# Changing a nanobody against a DsrH family protein

The target was a DsrH family protein from *Cycloclasticus*.

Target sequence: MLYIVNKRTEALDSCIERVMSNDVVLLIEEAVLATVITKPPSILSKPIDQVQIYALSPDMKARGIDVNRCYEHIRYVDYAGFVELVENNNPVRSCC

Starting nanobody, numbered sequentially rather than by an antibody scheme: QVKLQESGGGLVQPGESLTLSCAVSVRRDQVLLDGWYRQAPGKQREMVASIRRNGDTDYLDSVKGRFTVSRDNTKNTVKLQMNSLKPEDTAIYYCNAVASTPGTVEAYWGQGTQVTVSS

The predicted pose of the binder on its target:
């Protein structure tokens, strides 16, 4: 299953608590801010076993986020990768 | 049903221009991403241009400065202005939309329109 998260709020936390083995998470818009290493750590600070966490690169760039300041297990996709994730990871849900 | 329908393809000479148009039947507030892809014979499909709801765009490096994607939210159309066309731009062009409908997010594709630039 693919979970698309567009906000850094409780919706992100609730989504991360629900993910299962082989699920994929895609962070878009404001949710990409959760990739940044912070004090206290974000919910994404630790990898989730058998779950891939992606952030949309255009949204990272739009917010001036340098990937060197982000958690190491985060992967990145461009717009073509966004389309591929949606096509290849059924079913797809928005976390709100 | 979500439907995408391309128009504006054709045969042109190098250096000429074409405008592709895509009619999109889903509401604009449901569309997360619009785009144009192309596929030449024997090649994989590649992203040519993308436009976000907020107006942010991205382009294939080889078309930057020559192609412009735009969206008319009133007419619910997405356009690709292709200037300074080259034989290498010959392909079937597909419009694409990623849309959020209740309970799901899906990618939708048009049927494609042929663009041929004579060599």
């Amino acid at each position: 299953m693919l979970y698309i998260v567009n906000k850094r709020t409780e919706a992100l936390d609730s989504c991360i608590e629900r993910v299962m083995s082989n699920d994929v998470v895609l962070l878009i818009e404001e949710a990409v801010l959760a990739t940044v290493i912070t004090k206290p750590p974000s919910i994404l600070s630790k990898p989730i076993d058998q779950v891939q966490i992606y952030a949309l690169s255009p949204d990272m760039k739009a917010r001036g986020i340098d990937v060197n300041r982000c958690y190491e297990h985060i992967r990145y996709v461009d717009y073509a990768g966004f389309v591929e994730l949606v096509e290849n990871n059924n079913p797809v849900r928005s976390c709100c | 049903q979500v439907k995408l329908q391309e128009s504006g393809g054709g045969l042109v000479q190098p250096g000429e221009s074409l405008t592709l148009s895509c009619a999109v039947s889903v509401r604009r507030d449901q569309v997360l991403l619009d785009g144009w892809y192309r596929q030449a014979p024997g090649k994989q499909r590649e992203m040519v241009a993308s436009i976000r709801r907020n107006g942010d765009t991205d382009y294939l490096d080889s078309v930057k400065g020559r192609f412009t994607v735009s969206r008319d939210n009133t007419k619910n159309t997405v356009k690709l202005q292709m200037n300074s066309l080259k034989p290498e731009d010959t392909a079937i062009y597909y419009c694409n939309a990623v849309a959020s409908t209740p309970g799901t997010v899906e990618a939708y594709w048009g049927q494609g329109t042929q663009v041929t630039v004579s060599s």

All structures and outcomes here were computed by a model, not measured in an assay.

## D58L

Asp58, in the nanobody's CDR2, lay against the target's Tyr79. With leucine there, the mutant ranked lower, so the starting sequence remained the working design. Leu58 still met Tyr79, and the contacts did not explain the drop; the position may prefer a polar group.

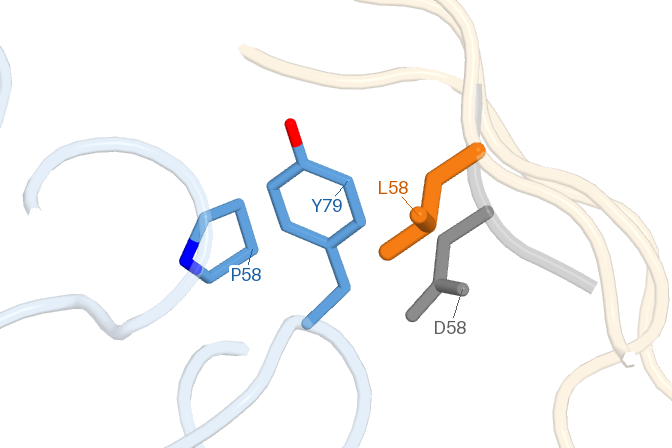
D58L beside target Pro58 and Tyr79, with the old side chain gray, the new one orange and target residues blue. Each close-up shows one of several predicted models, with close polar atoms joined by dashes; a bond that most other predictions lack is treated as absent in the text.

## V98I, S100E and T104E

In CDR3, Val98 rested on the target's Phe82 and Val83, Ser100 had no consistent partner, and Thr104 grazed target Val92. The mutant outperformed the start in silico and became the working design.

Ile98 now also reached target Val86, Glu100 hydrogen-bonded to target Ser94, and Glu104 stayed peripheral. The binder's Val105 gained a main-chain hydrogen bond to Val92. Isoleucine's extra carbon plausibly covered the hydrophobic helix better, though no change was isolated.

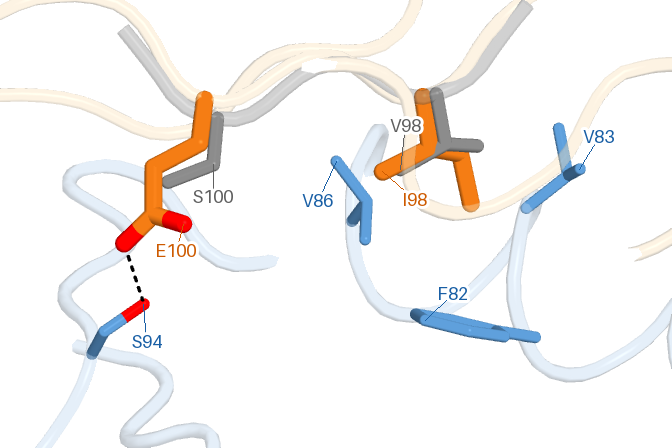
V98I and S100E with target Phe82, Val83, Val86 and Ser94.

## P102S and E106H

Further along CDR3, Pro102 made no lasting contact and Glu106 only brushed target Val86. Changing both was computed to be favorable, and the pair was carried forward.

Neither new side chain engaged the target any further. However, the binder's Glu104 formed a salt bridge with target Arg93, and its Val105 reached Val86, suggesting that the loop had settled differently.

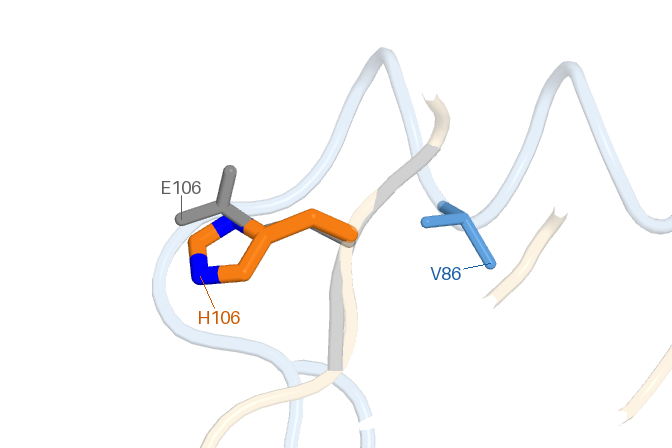
E106H beside target Val86.

## A107L

Ala107 of CDR3 scarcely reached the target's Val86 and Glu87. Leucine was predicted to boost binding and joined the working design.

Leu107 lay against target Val83 and Glu87, probably filling space that alanine had left empty. The binder's Tyr37 also met Val83, its Asp56 hydrogen-bonded to target Tyr79, and its Gly103 paired with the backbone of target Ser94. In exchange, binder Val105 left Val86, and Trp109 stopped packing against Val83 and Glu87.

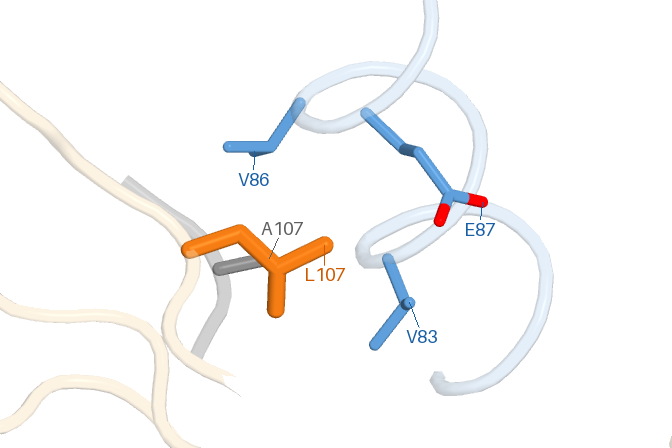
A107L with target Val83, Val86 and Glu87.

## S50T and E100L

Ser50 of CDR2 sat against target Tyr79, while Glu100 of CDR3 by now only skimmed target Ser94. This mutant ranked lower than the working design.

Thr50 kept its contact and Leu100 leaned on Ser94, but the binder's Leu33 lost target Phe82. Packing against a small polar serine may have been poor compensation for that hydrophobic contact.

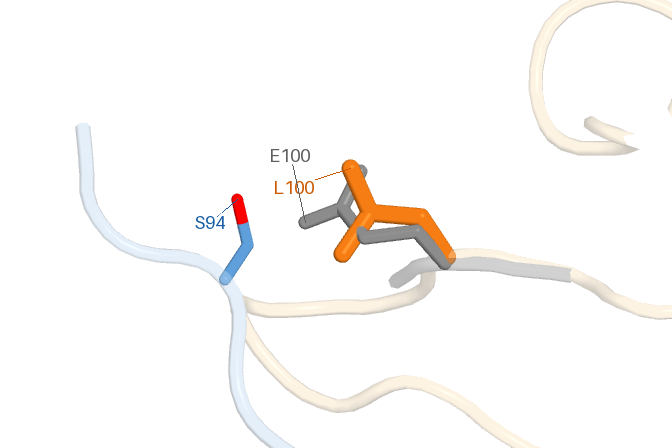
E100L beside target Ser94.

## S50R and I98V

The binder's Ser50 touched target Tyr79, and its Ile98 spanned target Phe82, Val83 and Val86. By the model, the double mutant was far less likely to bind.

Arg50 stayed on Tyr79, but Val98 lost Val83. The hydrogen bonds from binder Asp56 to Tyr79 and binder Trp109 to target Glu87 disappeared. Crowding by arginine and thinner cover of the helix could both have contributed.

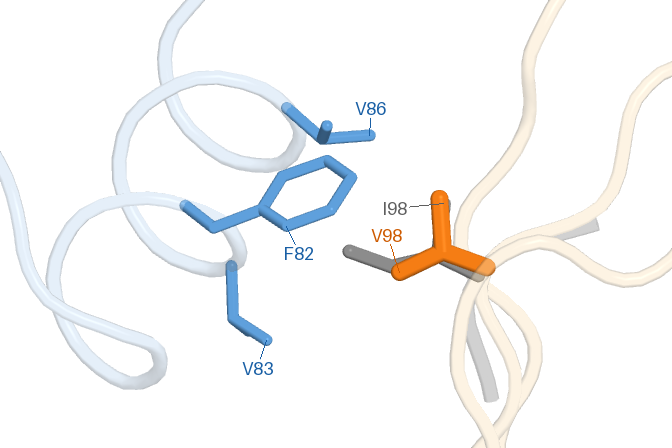
I98V with target Phe82, Val83 and Val86.

## S50A, D56G and L107D

In CDR2, Ser50 and Asp56 both contacted target Tyr79, while Leu107 of CDR3 covered target Val83 and Glu87. Together the changes were computed to be strongly unfavorable.

Ala50 still met Tyr79, but Gly56 hardly did and made no hydrogen bond. Asp107 traded Val83 for target Val86 and put a negative charge beside Glu87, so repulsion probably added to the cost.

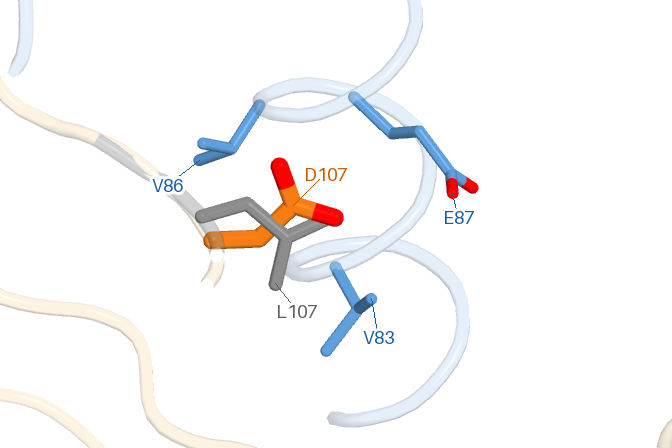
L107D with target Val83, Val86 and Glu87.

## G103N and L107Y

Within CDR3, Gly103 bonded to the backbone of target Ser94, and Leu107 rested on target Val83 and Glu87. The mutant ranked far lower.

Asn103 preserved the backbone bond. Tyr107 contacted target Val86 and Glu87 but not Val83, and binder Asp56 lost its hydrogen bond to target Tyr79. The ring may have fitted poorly in leucine's place, although the asparagine could share the blame.

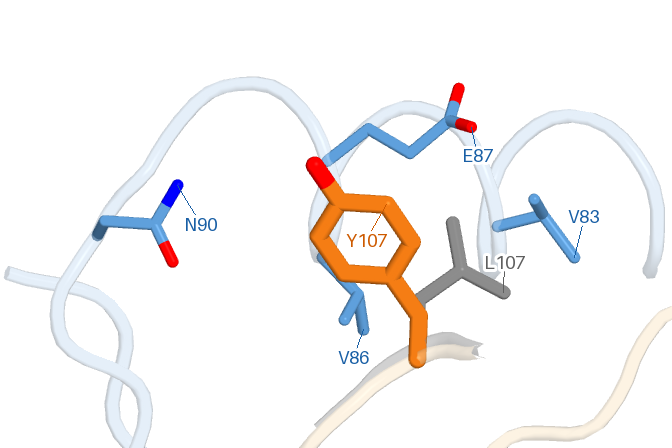
L107Y with target Val83, Val86, Glu87 and Asn90.

## L33T, R52P and V105Y

Leu33 of CDR1 touched target Tyr79 and Phe82. Arg52 of CDR2 lay on Tyr79 and formed salt bridges with target Glu29 and Asp59, and Val105 of CDR3 sat against target Ile4 and Val92. Replacing all three was predicted to diminish binding sharply.

Thr33 lost Phe82, and Pro52 lost both salt bridges. Tyr105 added target Ser94 and binder Arg53 picked up Glu29, but these gains apparently could not offset the missing charge pairing and packing.

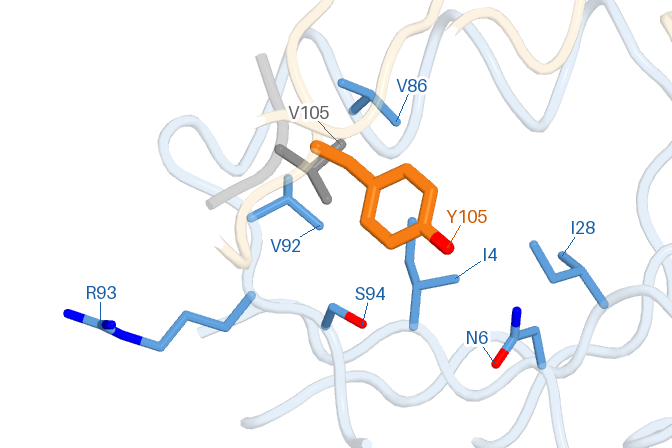
V105Y among target Ile4, Asn6, Ile28, Val86, Val92, Arg93 and Ser94.

## L33Y, G103E and V105A

The binder's Leu33 lay across target Tyr79 and Phe82, its Gly103 paired with target Ser94, and its Val105 contacted target Ile4 and Val92. This combination underperformed in silico.

Tyr33 added target Val83, and both CDR3 backbone bonds survived, but Ala105 no longer packed against Ile4 or Val92. Alanine was perhaps too small to cover those hydrophobic strand residues.

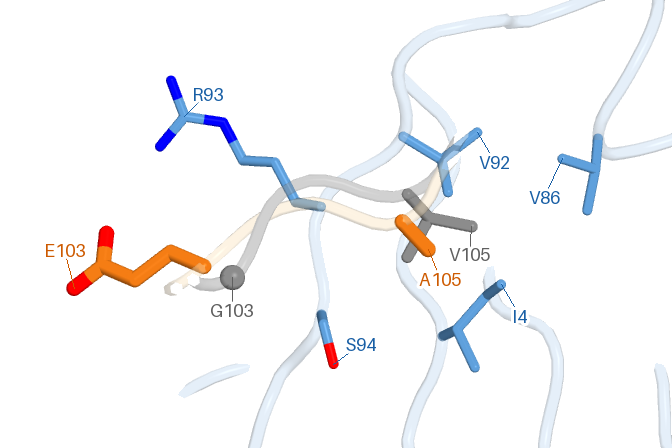
V105A and G103E with target Ile4, Val86, Val92, Arg93 and Ser94.

## D58S

Asp58 of CDR2 still rested against target Tyr79. With serine, the mutant ranked about level with the working design, which kept its aspartate. Ser58 made the same contact. Taken with the leucine result, this suggested that small size or polarity mattered here more than charge.

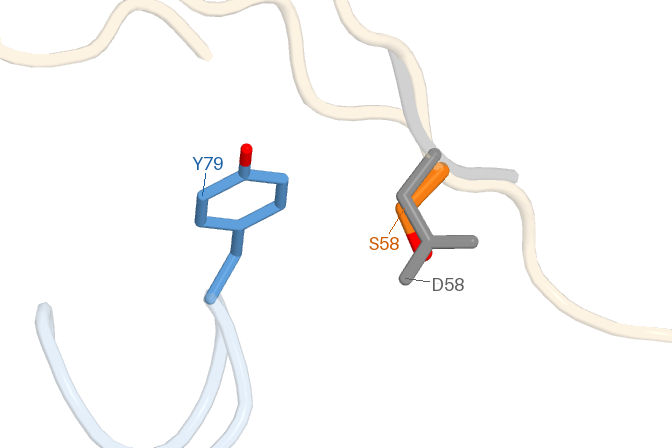
D58S beside target Tyr79.

## L33A, E100R and G103W

The binder's Leu33 contacted target Tyr79 and Phe82, while its Glu100 grazed target Ser94 and its Gly103 bonded to that residue's backbone. The model made this mutant less likely to bind.

Arg100 hydrogen-bonded to Ser94 and Trp103 kept the backbone bond. Ala33 lost Phe82, however, and binder Arg52 let go of target Glu29 and Tyr79. Looser packing around the two rings may have outweighed the gain.

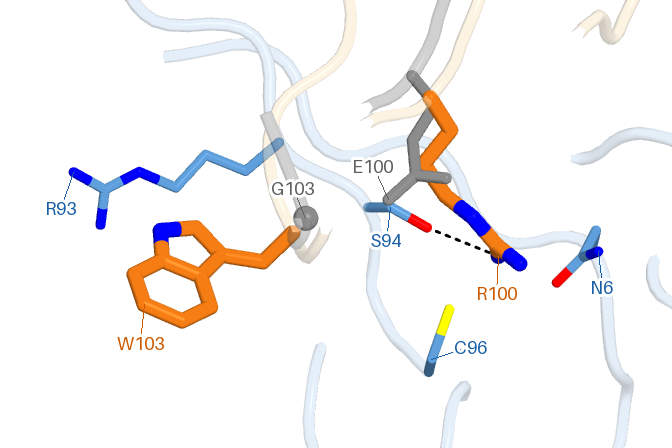
G103W and E100R with target Asn6, Arg93, Ser94 and Cys96.

## L33I

Here Leu33, the CDR1 contact to target Tyr79 and Phe82, was changed alone. Isoleucine was computed to be unfavorable.

Ile33 touched both rings, yet the hydrogen bonds from binder Asp56 to Tyr79 and binder Trp109 to target Glu87 were lost. Branching closer to the backbone may have shifted how the nanobody sat.

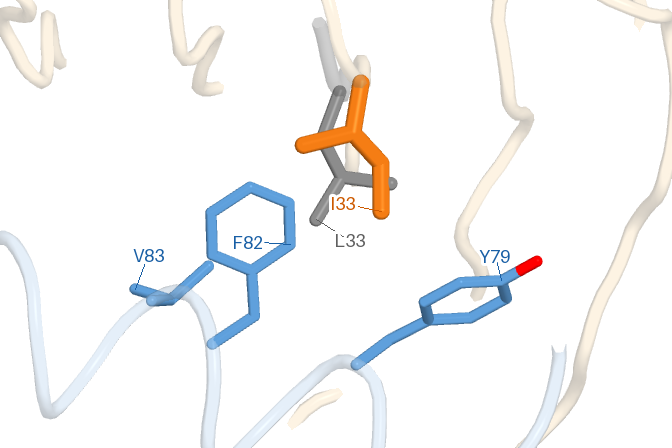
L33I with target Tyr79, Phe82 and Val83.

## L107F

Leu107 of CDR3, lying against target Val83 and Glu87, became phenylalanine. The mutant underperformed by a wide margin in silico.

Phe107 kept both partners, while binder Met47 gained contact with target Tyr79 and binder Asp56 lost its hydrogen bond there. These differences hardly explained so large a drop, but as with tyrosine, a rigid ring may have suited the site poorly.

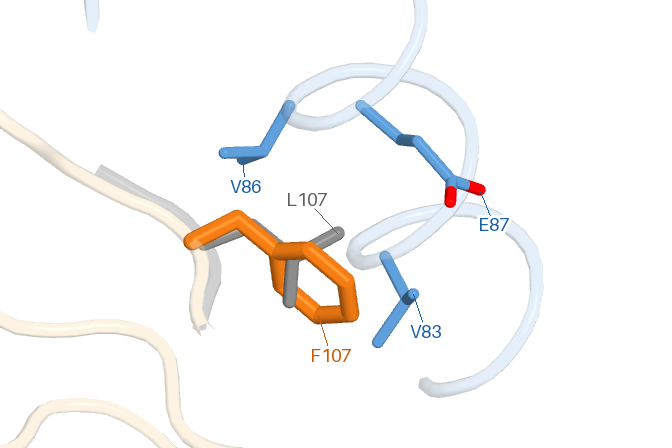
L107F with target Val83, Val86 and Glu87.

## V105T and H106P

In CDR3, Val105 packed against target Ile4 and Val92 and bonded to the latter's backbone, while His106 brushed target Val86. The pair of changes was predicted to diminish binding.

Thr105 kept Ile4 and hydrogen-bonded to target Ser94 but lost both links to Val92. Pro106 had no stable contact. Either threonine's polarity or proline's constrained backbone could have disturbed the strand pairing.

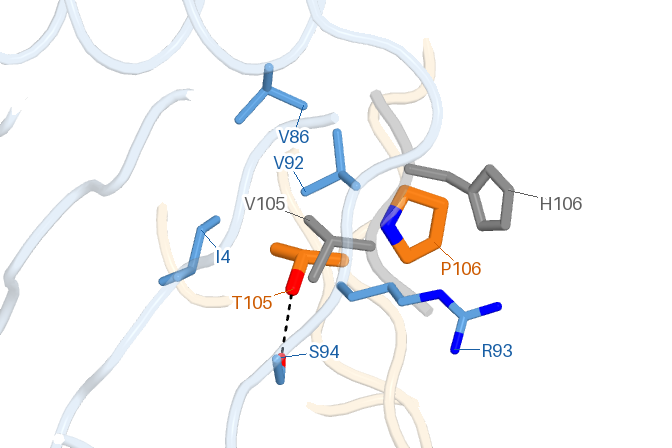
V105T and H106P with target Ile4, Val86, Val92, Arg93 and Ser94.

## D56E and L107F

Asp56 of CDR2 hydrogen-bonded to target Tyr79, and Leu107 of CDR3 met target Val83 and Glu87. This mutant ranked far below the working design.

Glu56 left Tyr79 and approached the like charge of target Asp59, while Phe107 kept leucine's partners. Because L107F alone had ranked far lower, any added cost of the glutamate remained uncertain.

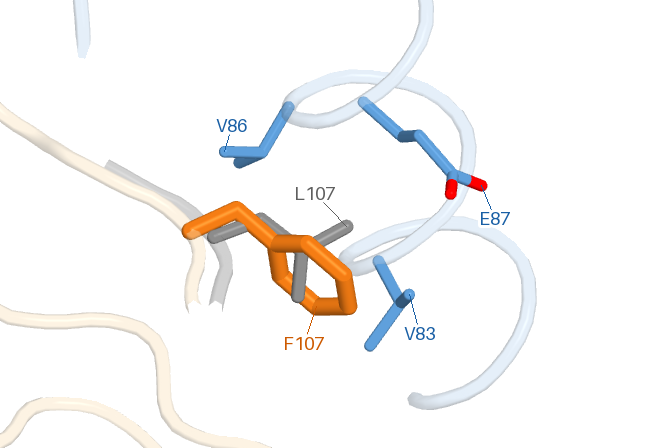
L107F in the double mutant, with target Val83, Val86 and Glu87.

## The final design

The best design overall carried V98I, S100E, P102S, T104E, E106H and A107L. It ranked far higher than the start, and its interface was predicted with confidence.

Final sequence: QVKLQESGGGLVQPGESLTLSCAVSVRRDQVLLDGWYRQAPGKQREMVASIRRNGDTDYLDSVKGRFTVSRDNTKNTVKLQMNSLKPEDTAIYYCNAIAETSGEVHLYWGQGTQVTVSS

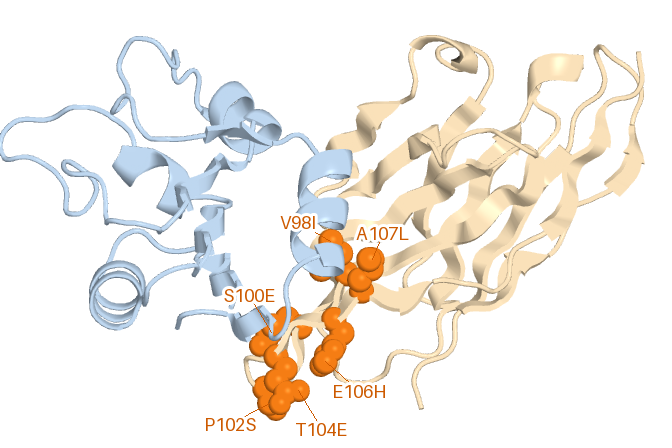
The final complex, with the target pale blue, the binder pale orange and side chains that differ from the start as orange spheres.

## What the predictions favored

Against the target's helical face, from Tyr79 to Glu87, the predictions favored aliphatic side chains of particular shapes: binder Leu33, Ile98 and Leu107. Single changes supported both leucines, whereas Ile98 was only tested alongside other changes. Framework Tyr37 and Met47 added packing, and Arg45 and Trp109 made polar links to target Glu87.

Around target Tyr79, the favored CDR2 was polar: Ser50, Arg52 bridging to target Glu29 and Asp59, Asp56 for the hydrogen bond, and aspartate or serine at 58. Along the target strand from Val92 to Ser94, the preferred CDR3 made backbone bonds through Gly103 and Val105, packed that valine against target Ile4 and Val92, and set acidic Glu104 opposite target Arg93.

The clearest things to avoid in the binder, by the model, were phenylalanine at 107, isoleucine at 33 and leucine at 58. Combined changes also cautioned against tyrosine or aspartate at 107, smaller residues at 33 or 105, bulk at 50, and proline at 52 or 106.